The binder, an antibody Fv, covered a patch of strands and loops on an SH3 domain-containing protein from Vagococcus lutrae. The strands presented lysines and an arginine, while the loops offered amide side chains, prolines and tyrosines.

Target sequence: MPSKPETSKPQPAPSGWYAEKARFKSNQGNEPIMILDRVPNGKIIGKIYPGDKVKYDAVKHEDGYVWIRQTRSKGYGDIAIGKDNGVKRTESWGPCY

Starting design: VH: QVQLQQSGAELMNPGASVKISCKSTGYTSIDNSIEWVKQRPGHGLEWMGEIDISDGDTNHNEKFKGKAIFTADASSNTAYMELSSLTSEDSAVYYCARSGHEYGTLVRYWGQGTLVTVSA VL: DVLMTQTPLSLPVSLGDQASISCRSSQTLLDSNGITFLEWYLQKPGQSPKLLIYKVSNRASGVPDRVSGSGSGTDFTLKISRVEAEDLGVYYCFQDGPDSLTFGGGTKLEIK

Residues are numbered sequentially along each chain, not by an antibody scheme. All structures and binding changes were computed by a predictive model, not measured.

## Round 1: light-chain N33D

Light-chain Asn33 lay against target Asn27 and hydrogen-bonded to it and to the backbone of target Ser92. With N33D present, the binder's hold was predicted to loosen sharply. No reliable pose emerged. Adding a charge while removing a hydrogen-bond donor may have been costly.

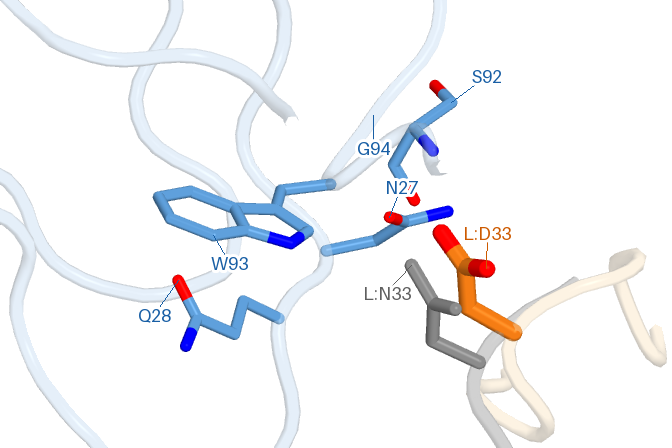
Light-chain N33D, with the old side chain gray, the new one orange, and target residues, including Asn27 and Ser92, blue. Here and below, any dashes link polar atoms that lie close in one sampled model; the description keeps to bonds found in a majority of the models.

## Round 2: heavy-chain S33A + G104S + light-chain N33G

Heavy-chain Ser33 had no steady contact, heavy-chain Gly104 grazed target Tyr49, and light-chain Asn33 bridged target Asn27 and Ser92. The variant was predicted to be a much weaker binder. Its placement was uncertain, and no single replacement could be blamed.

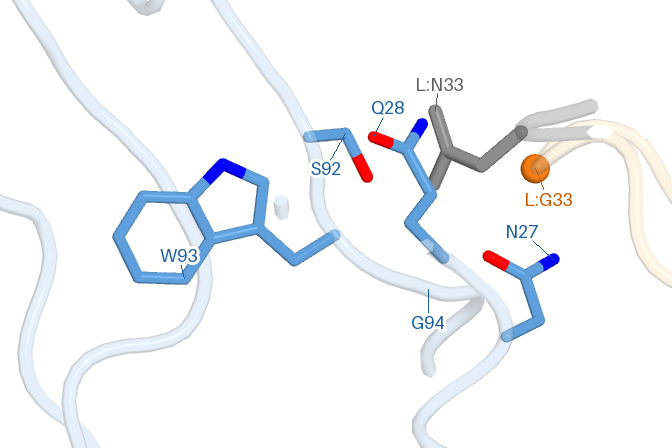
Light-chain N33G near target Asn27, Gln28 and Ser92.

## Round 3: heavy-chain E35A + light-chain D31G

Heavy-chain Glu35 brushed target Lys53, and light-chain Asp31 hydrogen-bonded to target Asn27. Grafting on both replacements greatly loosened the modelled grip. No dependable structure showed which lost carboxylate mattered more.

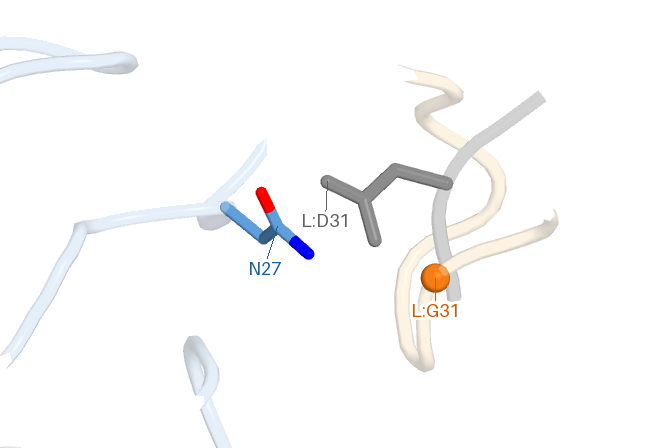
Light-chain D31G beside target Asn27.

## Round 4: light-chain I35P + G97F

Light-chain Ile35 rested on target Asn27 and Pro50, while light-chain Gly97 just reached target Lys25. Set against the best design so far, the variant was far inferior in predicted binding. Its pose was unresolved, but either the rigid proline or the bulky phenylalanine could have distorted a loop.

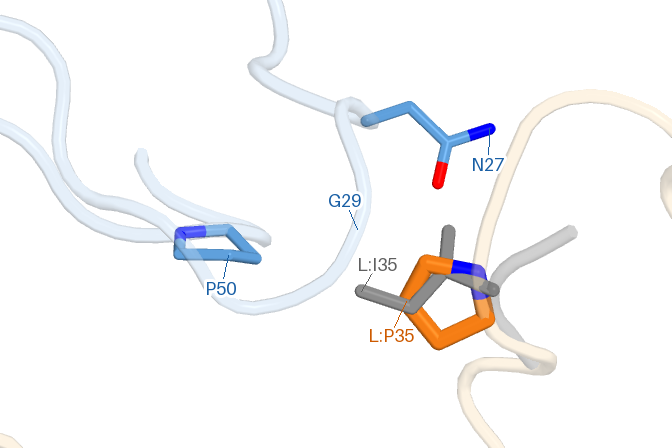
Light-chain I35P near target Asn27, Gly29 and Pro50.

## Round 5: light-chain D96A

Light-chain Asp96 formed salt bridges with target Lys25 and Lys53, plus a backbone hydrogen bond to the former. With D96A in place, the hold was expected to weaken greatly. Although the new pose was uncertain, the loss suggested that these lysines needed an acidic partner.

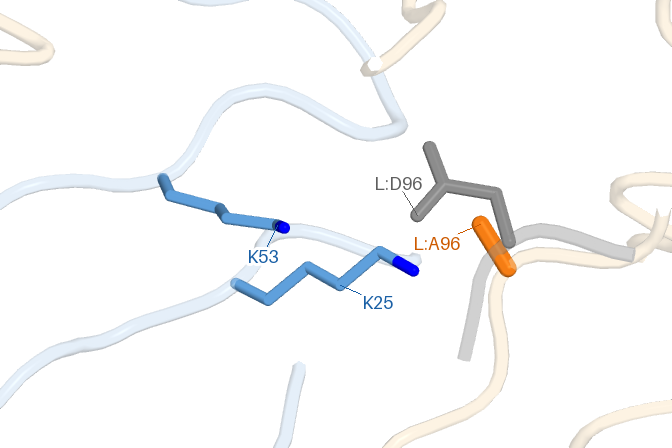
Light-chain D96A laid onto the earlier design's pose, with target Lys25 and Lys53.

## Round 6: heavy-chain S33M

Heavy-chain Ser33 made no lasting contact with the target. The S33M variant was computed to be a far weaker binder. It could not be placed reliably, and the contacts offered no explanation, though methionine may have needed more room than was available.

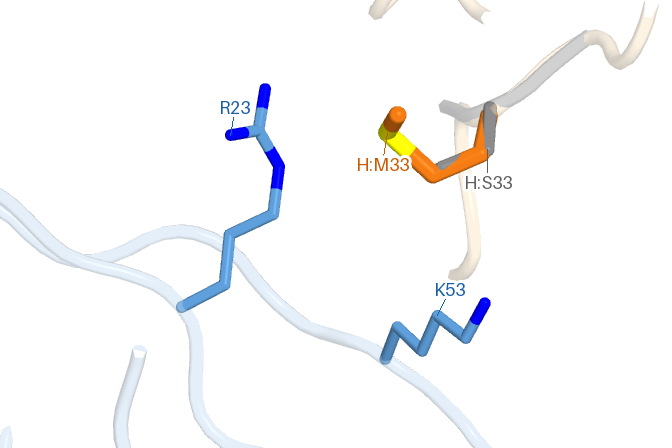
Heavy-chain S33M near target Arg23 and Lys53.

## Round 7: heavy-chain D31I + light-chain N33R

Heavy-chain Asp31 leaned on target Lys53, and light-chain Asn33 bonded to target Asn27 and Ser92. Introducing the pair severely loosened the predicted grip. No clear pose resulted. Arginine may have crowded the site, but its effect was not isolated.

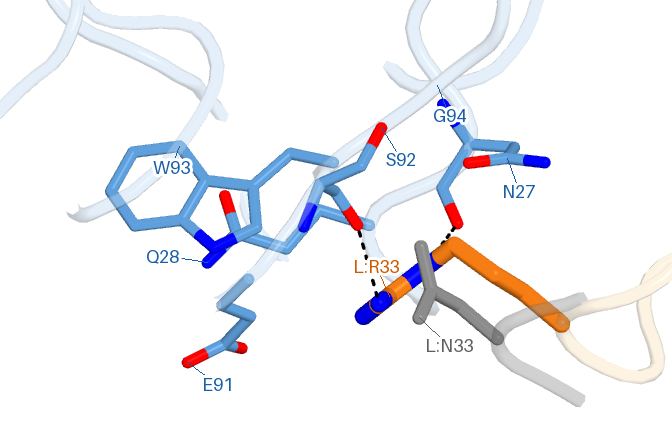
Light-chain N33R near target Asn27, Glu91 and Ser92.

## Round 8: heavy-chain H101D + light-chain N33G + P98E

Heavy-chain His101 lay on target Tyr49 and hydrogen-bonded to target Asp52. Light-chain Asn33 held target Asn27 and Ser92, and light-chain Pro98 met target Tyr97. Compared with the best design so far, predicted binding was about the same, so the starting design stayed.

Heavy-chain Asp101 and light-chain Gly33 only skimmed the target, while light-chain Glu98 still met the tyrosine. Heavy-chain Glu50 lost its salt bridge to target Lys53. New contacts may have compensated: heavy-chain Asp52 paired with target Lys55, heavy-chain Glu102 reached target Tyr49, and light-chain Lys55 bonded to the backbone of target Pro50. Light-chain Asn33 thus appeared dispensable in this combination.

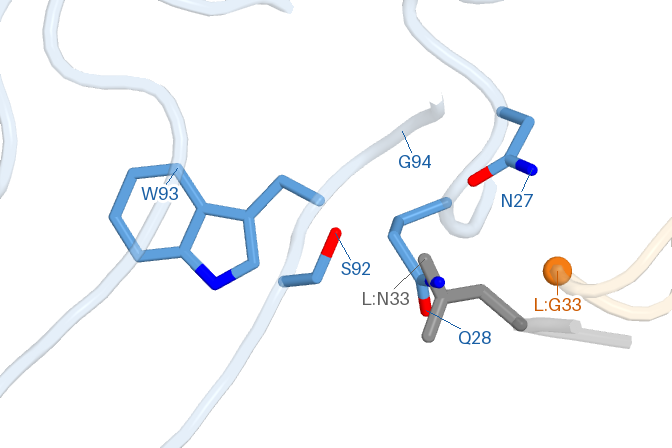
Light-chain N33G with target Asn27, Gln28 and Ser92.

## Round 9: light-chain L101P

Light-chain Leu101 made only glancing contact with target Lys53. Given L101P, the hold was predicted to slacken drastically. No trustworthy pose remained. Proline, which restricts the backbone and lacks an amide hydrogen, perhaps disturbed the loop carrying light-chain Asp96.

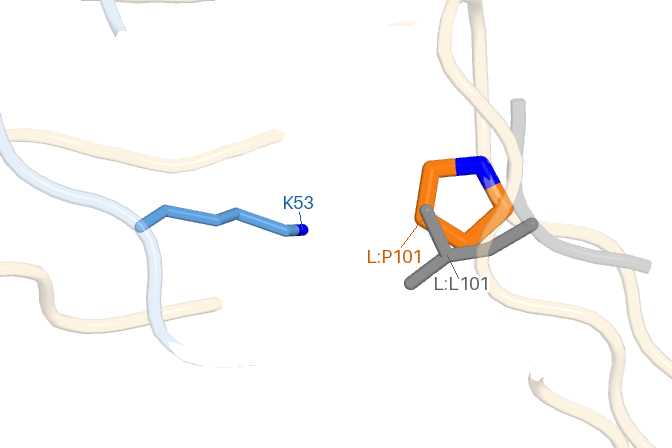
Light-chain L101P beside target Lys53.

## Round 10: heavy-chain N59I + light-chain I35V

Heavy-chain Asn59 had no consistent target partner, and light-chain Ile35 touched target Asn27 and Pro50. The variant was predicted to be a stronger binder and became the best design so far.

Heavy-chain Ile59 settled against target Arg23, and light-chain Val35 against target Asn27 and Gly29. Heavy-chain Ile30 gained a backbone hydrogen bond to target Gln70, while heavy-chain Glu50 lost its bridge to target Lys53. Isoleucine plausibly suited the arginine's hydrocarbon stem, though neither replacement was tested alone.

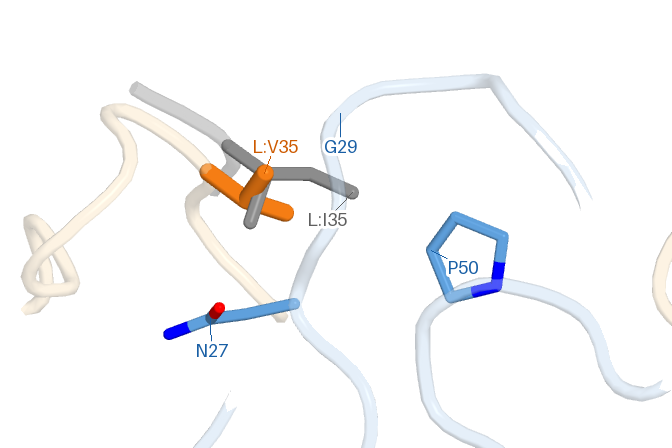
Light-chain I35V near target Asn27, Gly29 and Pro50.

## Round 11: light-chain K55R

Light-chain Lys55 hydrogen-bonded to target Asn30. Grafting K55R onto the best design so far improved its modelled grip, and the replacement was kept. The arginine lay against target Pro50 instead, where its broad, flat end may have covered the ring better than lysine could.

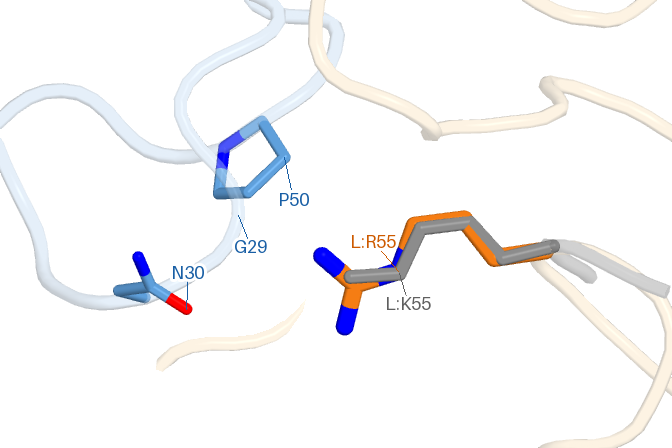
Light-chain K55R near target Gly29, Asn30 and Pro50.

## Round 12: light-chain S32D

Light-chain Ser32 hydrogen-bonded to target Asn27. Set against the best design so far, S32D was essentially indistinguishable in predicted binding and was not kept. The aspartate scarcely reached the asparagine, suggesting that this bond contributed little.

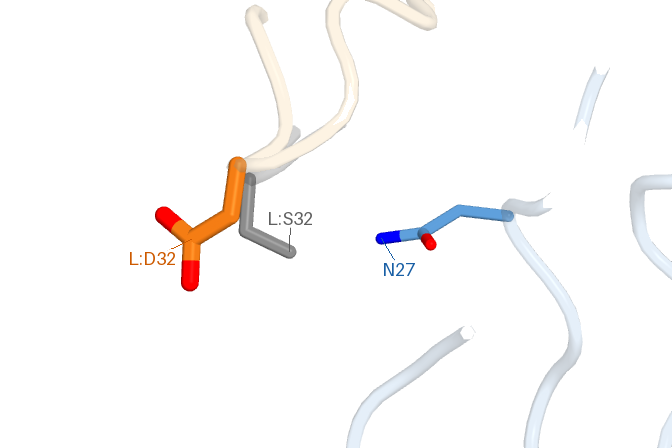
Light-chain S32D beside target Asn27.

## Round 13: heavy-chain D31Y + S99E + light-chain D99K

Heavy-chain Asp31 now only grazed target Lys53, heavy-chain Ser99 had no stable contact, and light-chain Asp99 rested on target Tyr97. With all three replacements present, the hold was predicted to loosen greatly, and they were dropped. The pose was too uncertain to reveal why.

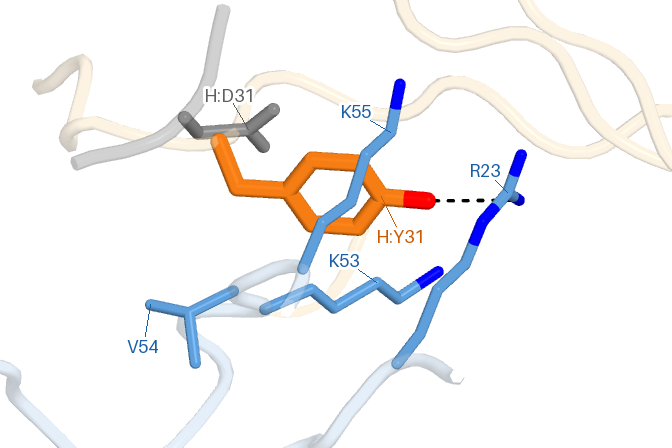
Heavy-chain D31Y near target Arg23, Lys53, Val54 and Lys55.

## Round 14: light-chain V35A

Light-chain Val35 sat against target Asn27. The V35A variant was expected to be about as effective a binder, and valine stayed. Alanine preserved the contact, so a small side chain seemed sufficient.

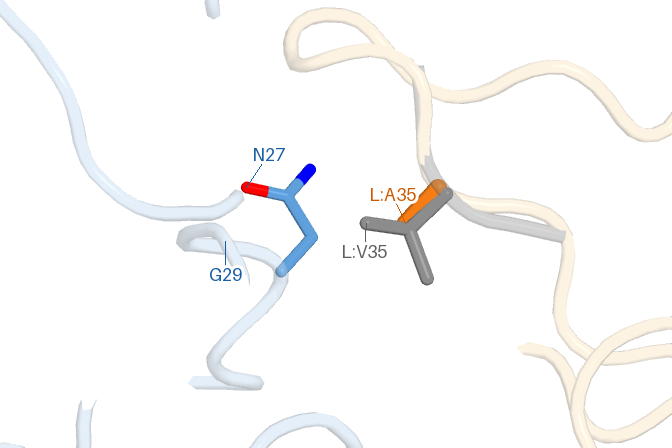
Light-chain V35A near target Asn27 and Gly29.

## Round 15: light-chain P98A

Light-chain Pro98 touched target Pro95 and Tyr97, with a backbone hydrogen bond to the latter. Adding P98A left the computed grip roughly unchanged, and proline was retained. Alanine kept only the packing against the tyrosine, but heavy-chain Leu106 now met target Lys53, possibly offsetting the loss.

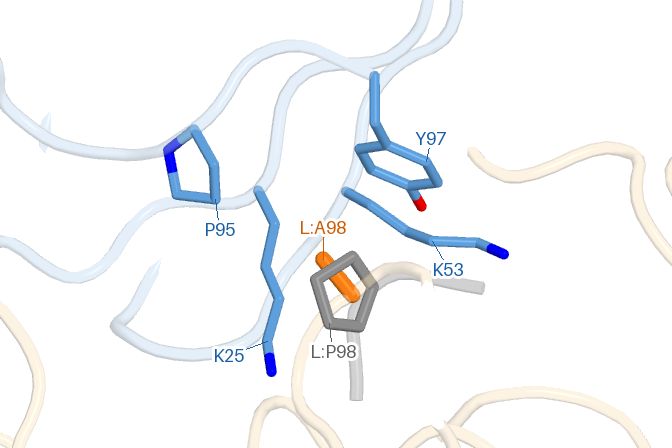
Light-chain P98A with target Lys25, Lys53, Pro95 and Tyr97.

## Round 16: heavy-chain D31Y + light-chain G97Y + D99K

Heavy-chain Asp31 brushed target Lys53, light-chain Gly97 skimmed target Lys25 and Lys53, and light-chain Asp99 lay on target Tyr97. Against the best design so far, predicted binding was superior, and all three replacements were adopted.

Heavy-chain Tyr31 hydrogen-bonded to target Arg23 and covered target Lys53 and Val54. Light-chain Tyr97 merely grazed target Lys25, and light-chain Lys99 stayed on target Tyr97. Heavy-chain Ile30 left target Val54, and light-chain Pro98 lost its backbone bond.

The heavy-chain tyrosine's ring and hydroxyl plausibly suited these strands. Yet D31Y and D99K had also appeared in round 13, so heavy-chain S99E may have harmed that variant, light-chain G97Y may have helped this one, or both.

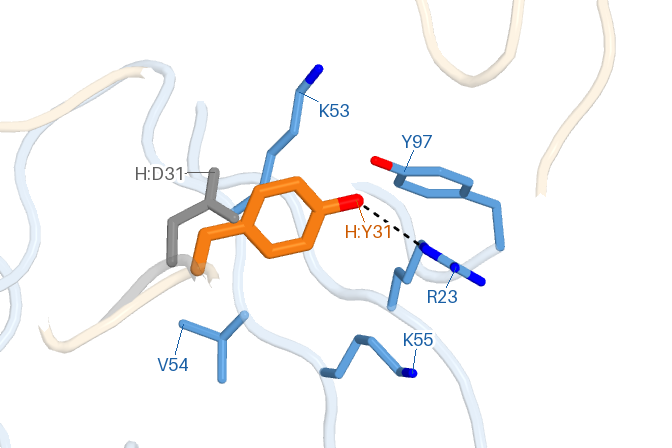
Heavy-chain D31Y with target Arg23, Lys53, Val54 and Lys55.

## The best design

The round 16 variant was the best overall and was predicted to bind far better than the start, with a confidently modelled interface. It carried heavy-chain D31Y + N59I and light-chain I35V + K55R + G97Y + D99K.

Final design: VH: QVQLQQSGAELMNPGASVKISCKSTGYTSIYNSIEWVKQRPGHGLEWMGEIDISDGDTIHNEKFKGKAIFTADASSNTAYMELSSLTSEDSAVYYCARSGHEYGTLVRYWGQGTLVTVSA VL: DVLMTQTPLSLPVSLGDQASISCRSSQTLLDSNGVTFLEWYLQKPGQSPKLLIYRVSNRASGVPDRVSGSGSGTDFTLKISRVEAEDLGVYYCFQDYPKSLTFGGGTKLEIK

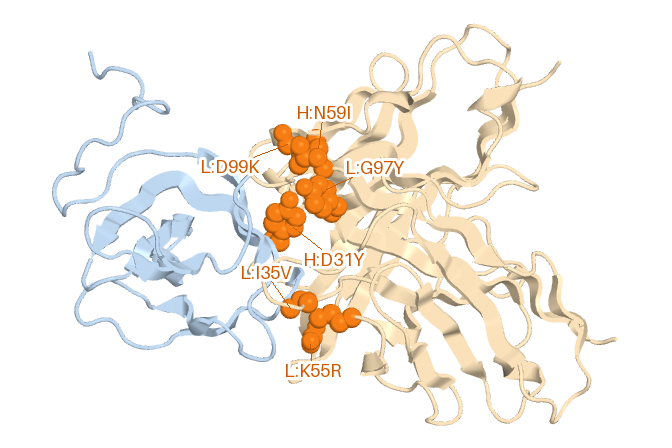
The final complex, with the target pale blue, the binder pale orange, and side chains that differ from the start as orange spheres.

## What this target wants

The predictions favored acidic partners for the target's basic strands. Light-chain Asp96 paired with target Lys25 and Lys53, and replacing it with alanine was very costly. Heavy-chain Glu50, Asp52, Asp55 and Asp57, which were never varied, shared target Arg23 and Lys55.

At the target's Asn27 loop, the favored designs kept small polar groups at light-chain 31 and 33, Phe at light-chain 37, and Val or Ala at light-chain 35. Light-chain 32 and 98 tolerated the replacements tried. Light-chain Arg55 on target Pro50 gave the only isolated predicted gain. An aromatic at heavy-chain 31 and a branched nonpolar residue at heavy-chain 59, both contacting target Arg23, were favored within combinations.

The predictions argued against Asp at light-chain 33, Met at heavy-chain 33 and Pro at light-chain 101. The last two positions had little or no target contact, so even residues that seem idle should be replaced with care.